# A nanobody against the strands of an Enterococcus SnoaL-like protein

A lone histidine sat among threonines, a valine and two phenylalanines on the strands that formed this site, with lysines and acidic residues around them. The target was a SnoaL-like domain-containing protein from Enterococcus, and the binder a nanobody. All structures and outcomes here came from prediction, and none from experiment.

Target: MIEKERARRIADEVVTYFLSHDCTDITSQMTFKEVGFTAKVCGPCPERPADLEHFIDMLNTPRDITLENYYVELLGGHQTIHEEKDYYLLGLMIDEATIVFEDDFLTVHLFRKTYGQGN

Starting nanobody: QVQLQESGGGSVQPGGSLTLSCAASGYTFSVYDMGWFRQAPGKENEGVAAISYDGDSTTYADSVKGRFTISRDNAKDTVYLRMNSLKPEDTAIYYCASLFELTLDTPYPSYWGQGTQVTVSS

Structure prediction before any mutation:
């Protein structure tokens, strides 16, 4: 199913965010609900990521459903290392993000709504 | 902005009943597990009850089983705690929270309410 592949790529980009900040003890949980997909990626991070506030801002970019096939092809580093463009693209593909960093433990929770289509 | 607003607190005599409500806004309520937590004076927060995002699963602290009931209405973005047979030990500030998972452990929830006072005294 196309939605499952998109969900996998979205979750993979969050895992890559953790790895890029040397957060290497990672738990990832994906749940497909009738209303949509949630992902929770969490684990200890030795240091607060220096770009965390920017990451939060980019993930809260309003979703753009009109060109999602185009956005998903750009996501995942075929052209770039993890940069601001990848954070922005991730934000365009999700409806909500909640990010918490407490006691050297980072949690990222995403929600992506499923829209009905005839395909 | 995300808001969780509790209401329905107050003072009651032992054996009395109260129903707390928690109205959610600013996010997609129906994808979060929800919980009620409480803090008595001089004590740590403790989990009271939690309910899954779809309402199909619940869990309760042993101290409240059989007396408290958690429920939710996803059409109204609201979670409830019906409290019967109240005891002085139930006196606390009660908080609702959006949870990353269905648990009464005090993890880092995504969002907290401001709290509502429940006082049970003779």
């Amino acid at each position: 199913m196309i939605e499952k592949e998109r969900a996998r790529r979205i979750a993979d980009e969050v895992v890559t965010y953790f790895l890029s900040h040397d957060c290497t003890d990672i738990t990832s949980q994906m749940t497909f609900k009738e209303v949509g997909f949630t992902a929770k990626v969490c684990g200890p991070c030795p240091e607060r990521p220096a770009d965390l506030e920017h990451f939060i801002d980019m993930l809260n970019t309003p979703r753009d459903i009109t060109l999602e096939n185009y956005y998903v092809e750009l996501l995942g580093g075929h052209q770039t290392i993890h940069e601001e463009k990848d954070y922005y693209l991730l934000g365009l593909m999700i409806d909500e993000a909640t990010i918490v960093f407490e006691d050297d433990f980072l949690t990222v929770h995403l929600f992506r709504k499923t829209y009905g289509q005839g395909n | 902005q995300v808001q969780l607003q509790e209401s329905g607190g107050g003072s009651v005599q032992p054996g009395g009943s109260l129903t707390l409500s928690c109205a959610a806004s600013g996010y997609t309520f129906s994808v979060y597990d929800m919980g009620w937590f409480r803090q008595a004076p001089g004590k740590e927060n403790e989990g009271v009850a939690a309910i899954s995002y779809d309402g199909d699963s619940t869990t309760y602290a042993d101290s409240v089983k059989g007396r408290f009931t958690i429920s939710r209405d996803n059409a109204k973005d609201t979670v409830y705690l019906r409290m019967n047979s109240l005891k002085p030990e139930d006196t606390a500030i009660y908080y609702c929270a959006s949870l990353f998972e269905l648990t009464l452990d005090t993890p880092y929830p995504s969002y907290w309410g401001q709290g509502t006072q429940v006082t049970v005294s003779s």

Numbering runs sequentially along each chain, without an antibody scheme. Mutations always refer to the binder, and each candidate was compared with the working design, the best so far.

## CDR3 and CDR1 across the central strands

The first candidate combined F100L, P107R and P109A. Binder Phe100 had rested on target Lys40, Thr107 and His109, while neither proline made a lasting contact. Predicted binding improved, and this became the working design. Leu100 added target Thr98 and Val100 and a backbone hydrogen bond to Lys40. Arg107 reached target Glu102 and Asp103, Ala109 grazed Val100, and binder Tyr32 switched its hydrogen bond from Thr98 to Glu96. Leucine may have fitted the strands better, though its share of the gain was not isolated.

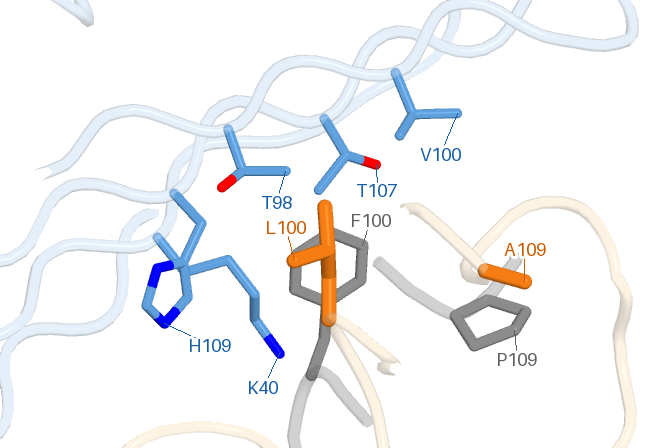
F100L and P109A near target Lys40, Thr98, Val100, Thr107 and His109, with old side chains gray, new ones orange and target residues blue. The close-ups each come from a single predicted structure, whose polar contacts are dashed; the text counts only contacts that most of the models share.

Next came Y32I, A109I and Y111N. Tyr32 had bonded to target Glu96 and leaned on His109, Ala109 had brushed Val100, and Tyr111 had covered Thr98. Predicted binding fell sharply, with no reliable placement of the nanobody. Losing both aromatic rings was a plausible cause, as was the added bulk at binder position 109.

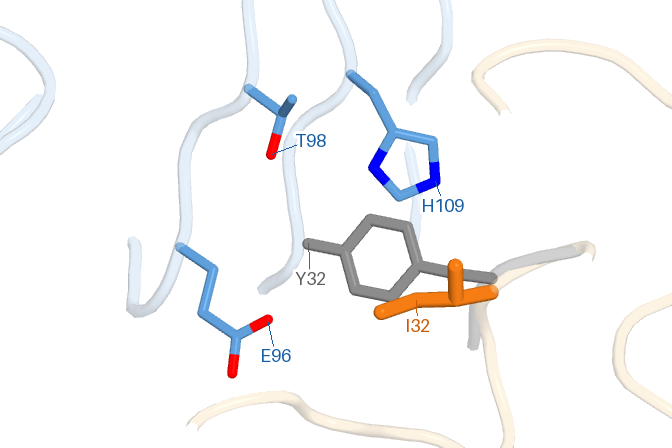
Y32I laid onto the earlier pose, with target Glu96, Thr98 and His109.

S110A removed the hydroxyl from a serine that only skimmed target Thr98 and Val100. Predicted binding improved, and the alanine was kept. It made the same faint contacts, while binder Tyr32 returned its hydrogen bond from Glu96 to Thr98. A partly covered hydroxyl without a partner can be costly, but the contacts did not clearly explain the gain.

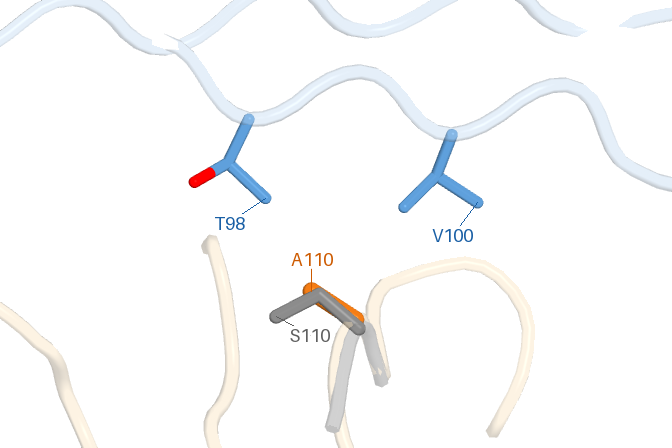
S110A beside target Thr98 and Val100.

T28F, V31R and Y111G were tried together. Thr28 had bonded to target Glu96 through backbone and side chain and touched Phe111. Val31 had nestled against target Thr38 and Phe111, and Tyr111 had bonded to Thr98. The result was a large reduction in predicted binding and no trustworthy pose. The bigger CDR1 residues may have crowded the surface, while glycine offered nothing in place of the tyrosine side chain.

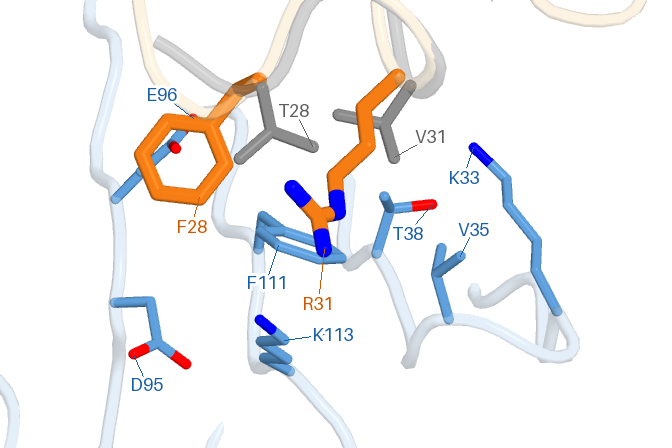
V31R and T28F laid onto the earlier pose, near target Lys33, Thr38, Glu96 and Phe111.

## The flanks at target Lys33 and Phe105

Y53D and Y108F changed tyrosines that lay against target Lys33 and Phe105, respectively. This pair improved predicted binding and was carried forward. Asp53 formed a salt bridge with Lys33, and Phe108 stayed on Phe105. Binder Val31 gained a backbone hydrogen bond to target His109, although binder Glu101 lost its salt bridge to Lys40. Charge pairing and a more hydrophobic ring were both reasonable explanations.

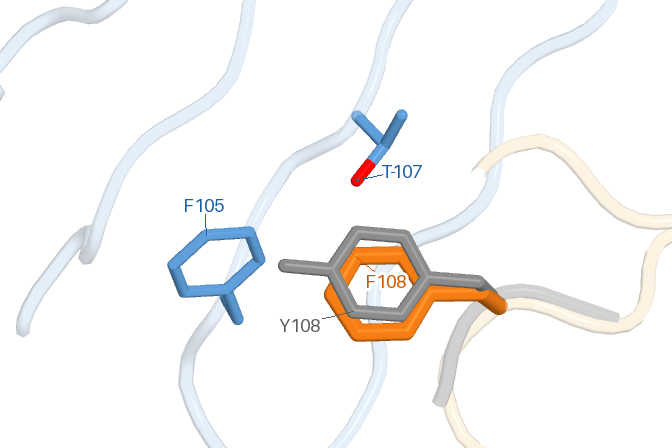
Y108F with target Phe105 and Thr107.

The following candidate carried Y27K, R107Y and F108L. Tyr27 had grazed target Glu96, Arg107 had lain along Glu102 and Phe105, and Phe108 also met Phe105. Predicted binding dropped steeply, and the complex could not be modelled with confidence. Leucine may have been a poor substitute for ring-to-ring contact, and Tyr27 may have supported the shape of CDR1.

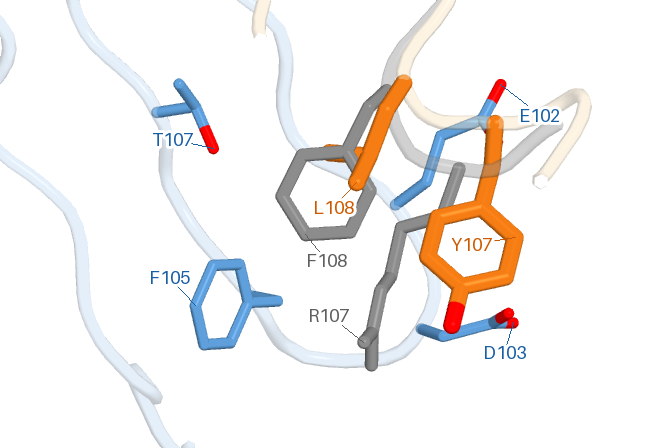
R107Y and F108L near target Glu102, Asp103, Phe105 and Thr107.

Y32D and F108Q replaced the tyrosine at target Thr98 and His109 and the phenylalanine at target Phe105. Predicted binding was greatly reduced, leaving no dependable pose. Both mutations traded a ring for a polar group, and the aspartate may also have been repelled by target Glu96.

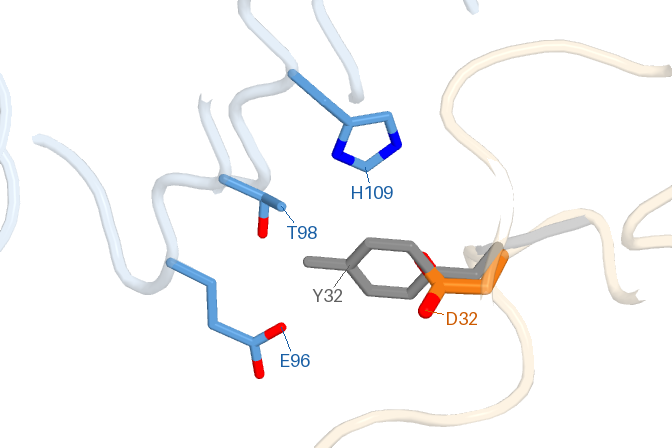
Y32D laid onto the earlier pose, with target Glu96, Thr98 and His109.

Another candidate brought together S30E, L99T and R107N. Ser30 had made a backbone hydrogen bond to target Lys33, Leu99 had no persistent target contact, and Arg107 touched Glu102 and Phe105. Predicted binding improved, so all three entered the working design. Glu30 kept the backbone bond and reached target Val35, while Thr99 remained off the interface. Asn107 lay against Glu102 and hydrogen-bonded to Asp103, and binder Glu101 regained its salt bridge to Lys40. These additions probably helped, but no single mutation could be credited.

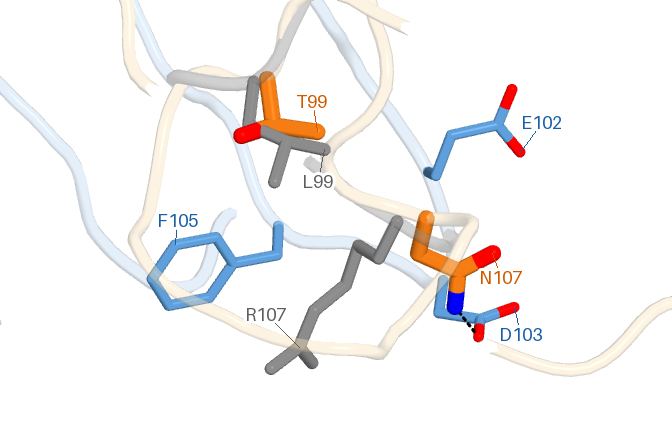
R107N and L99T, with target Glu102, Asp103 and Phe105.

## The central patch and the acidic turn

Y32D, L100S and N107H altered the tyrosine at target Thr98 and His109, the leucine spanning Thr98, Val100, Thr107 and His109, and the asparagine bonded to Asp103. A large loss of predicted binding followed, with no credible pose. Small polar residues at binder positions 32 and 100 would probably have left the central patch poorly covered.

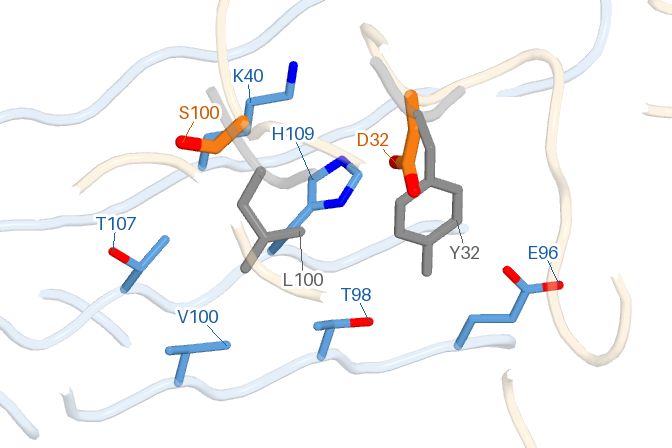
L100S and Y32D near target Lys40, Thr98, Val100 and His109.

L100Y changed only that central leucine, which also bonded to target Lys40 through its backbone. Predicted binding was sharply reduced, and the nanobody's position became uncertain. Phenylalanine had been accommodated here in the starting design, so the extra hydroxyl, or a ring's fit in the since-altered loop, may have been the difficulty.

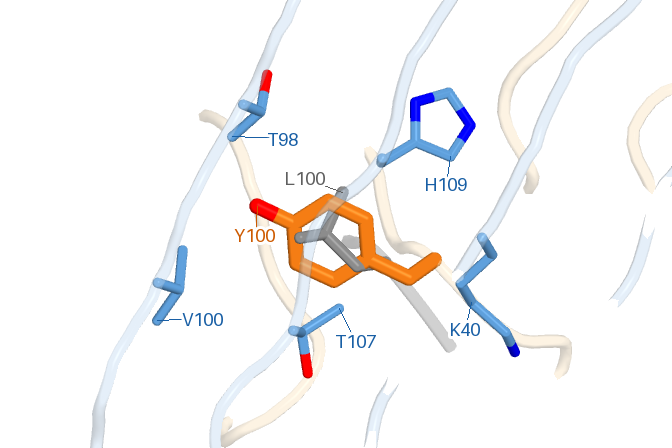
L100Y among target Lys40, Thr98, Val100, Thr107 and His109.

N107Y, also alone, replaced the asparagine that touched target Glu102 and bonded to Asp103. It reduced predicted binding. The tyrosine lay against both acidic residues but made no hydrogen bond, suggesting that a well-placed donor was worth more here than a broad ring.

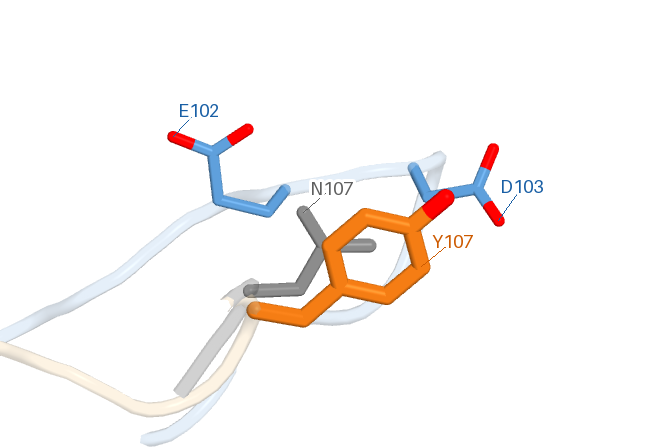
N107Y beside target Glu102 and Asp103.

## Contacts across the three loops

V31T, Y32Q and D54W came next. Val31 had contacted target Thr38, Phe111 and His109, Tyr32 had engaged Thr98 and His109, and Asp54 had just reached Lys33. Predicted binding declined greatly. Thr31 preserved the valine's contacts and Trp54 rested on Lys33, while Gln32 kept the hydrogen bond to Thr98 but lost the packing against Thr98 and His109. That pointed to the tyrosine ring, although the greater polarity at binder position 31 or the lost charge at 54 could have contributed.

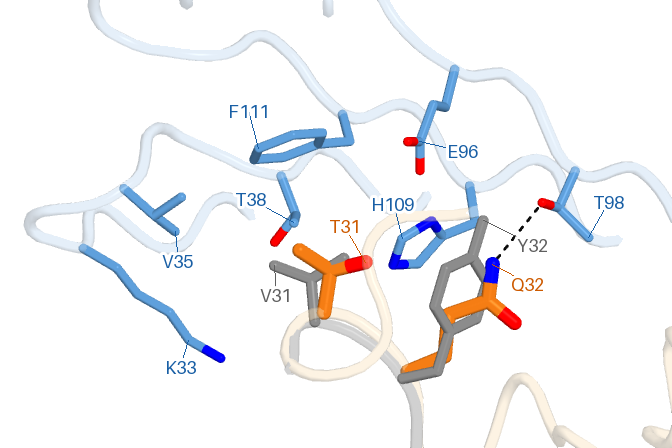
V31T and Y32Q near target Thr38, Thr98, His109 and Phe111.

D53S, L100I and F108G changed the salt-bridge partner of target Lys33, the central leucine and the ring against target Phe105. Here predicted binding was much reduced. Ser53 made only a hydrogen bond to Lys33, Ile100 retained the leucine's contacts, and Gly108 lost touch with the target. Binder Tyr32 shifted from Thr98 to Glu96, and binder Glu101 lost its bridge to Lys40. Weakened flanks seemed the likeliest cause, though isoleucine's different branching could not be excluded.

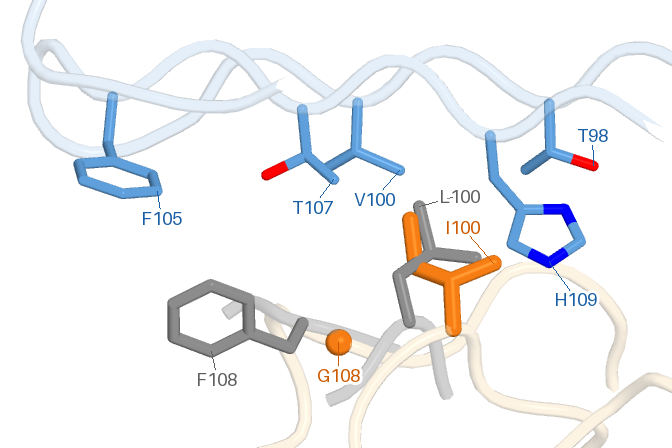
L100I and F108G with target Thr98, Val100, Phe105, Thr107 and His109.

T28L and Y111N replaced the threonine held by target Glu96 and Phe111 and the tyrosine bonded to Thr98. Predicted binding fell a long way, and no convincing pose emerged. Leucine had no hydroxyl to offer Glu96, and asparagine was probably too short to stand in for tyrosine.

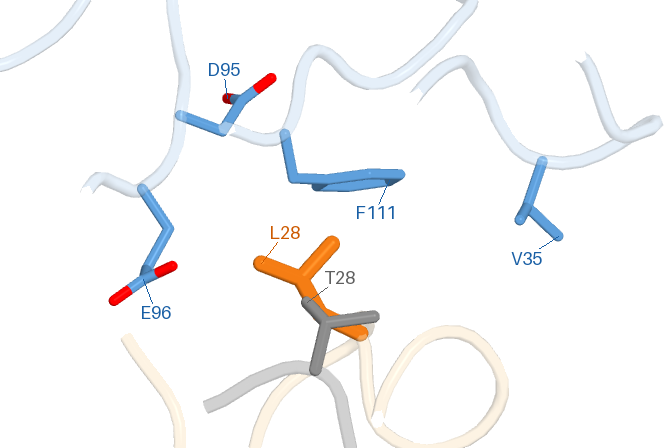
T28L near target Val35, Asp95, Glu96 and Phe111.

L100R, F108H and Y111L changed the leucine on the central patch and the rings against target Phe105 and Thr98. The reduction in predicted binding was large, and the binding mode was unresolved. Arginine would have brought bulk and positive charge close to target Lys40, while leucine could not supply the tyrosine's hydrogen bond.

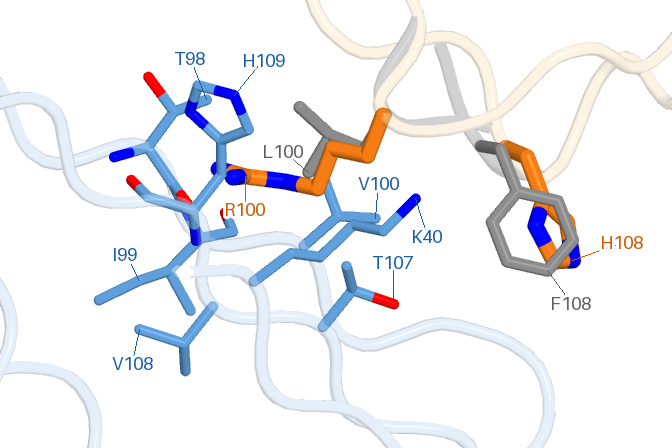
L100R and F108H laid onto the earlier pose, near target Lys40, Val100, Thr107 and His109.

L100Y was also combined with N107R and A110L. Leu100 had spanned the central patch, Asn107 had bonded to target Asp103, and Ala110 had skimmed Thr98 and Val100. Predicted binding was heavily reduced. Arg107 formed a salt bridge with Asp103 and Leu110 met Thr98, but Tyr100 lay toward Lys40 and left target Thr98 and Val100. Binder Tyr32 moved from Thr98 to Glu96, and binder Val31 lost its backbone bond to His109. The larger residues had apparently disturbed the centre more than a peripheral salt bridge could repay.

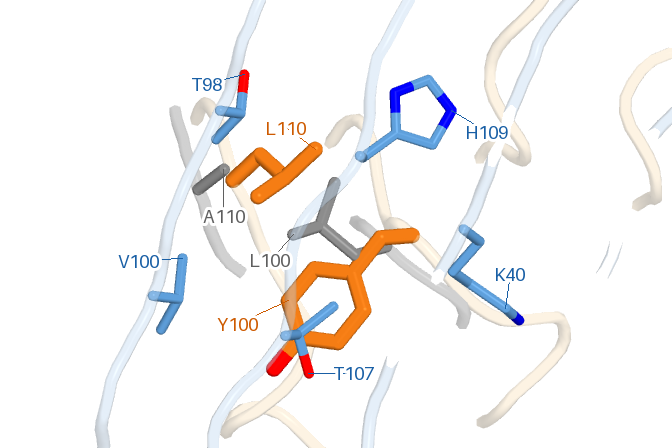
L100Y and A110L among target Lys40, Thr98, Val100, Thr107 and His109.

## The whole interface

The best design was the one completed by S30E, L99T and R107N. Relative to the start it carried S30E, Y53D, L99T, F100L, P107N, Y108F, P109A and S110A. Its predicted binding was greatly improved, and its interface was modelled with confidence.

Final nanobody: QVQLQESGGGSVQPGGSLTLSCAASGYTFEVYDMGWFRQAPGKENEGVAAISDDGDSTTYADSVKGRFTISRDNAKDTVYLRMNSLKPEDTAIYYCASTLELTLDTNFAAYWGQGTQVTVSS

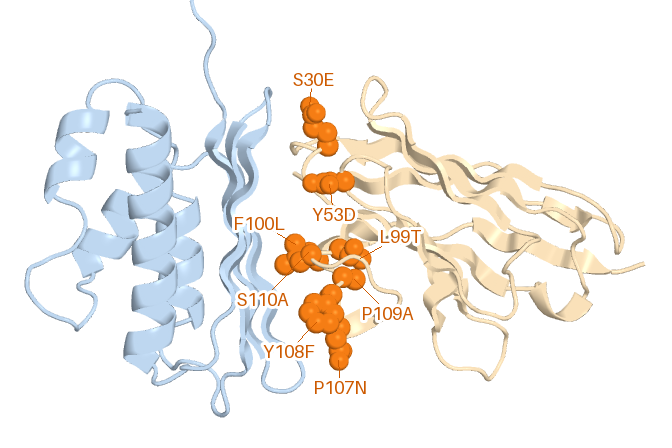
The final complex, with the target pale blue, the binder pale orange and side chains that differ from the start as orange spheres.

At the centre, the predictions favored binder Leu100 over target Thr98, Val100, Thr107 and His109, with tyrosines at binder positions 32 and 111 bonding to Thr98 and a small alanine at 110. In CDR1 they favored Thr28 bonding to target Glu96 and a compact Val31 against target Thr38 and Phe111. Around the rim, they favored acidic residues at binder positions 53 and 101 for target Lys33 and Lys40, Glu30 beside Val35, Asn107 as a donor to Asp103, and Phe108 against Phe105.

The clearest things to avoid were tyrosine at binder position 100 and, less severely, at 107. Every candidate that removed the ring at binder position 32 or 111, or replaced Phe108, also had much weaker predicted binding, though always alongside other mutations.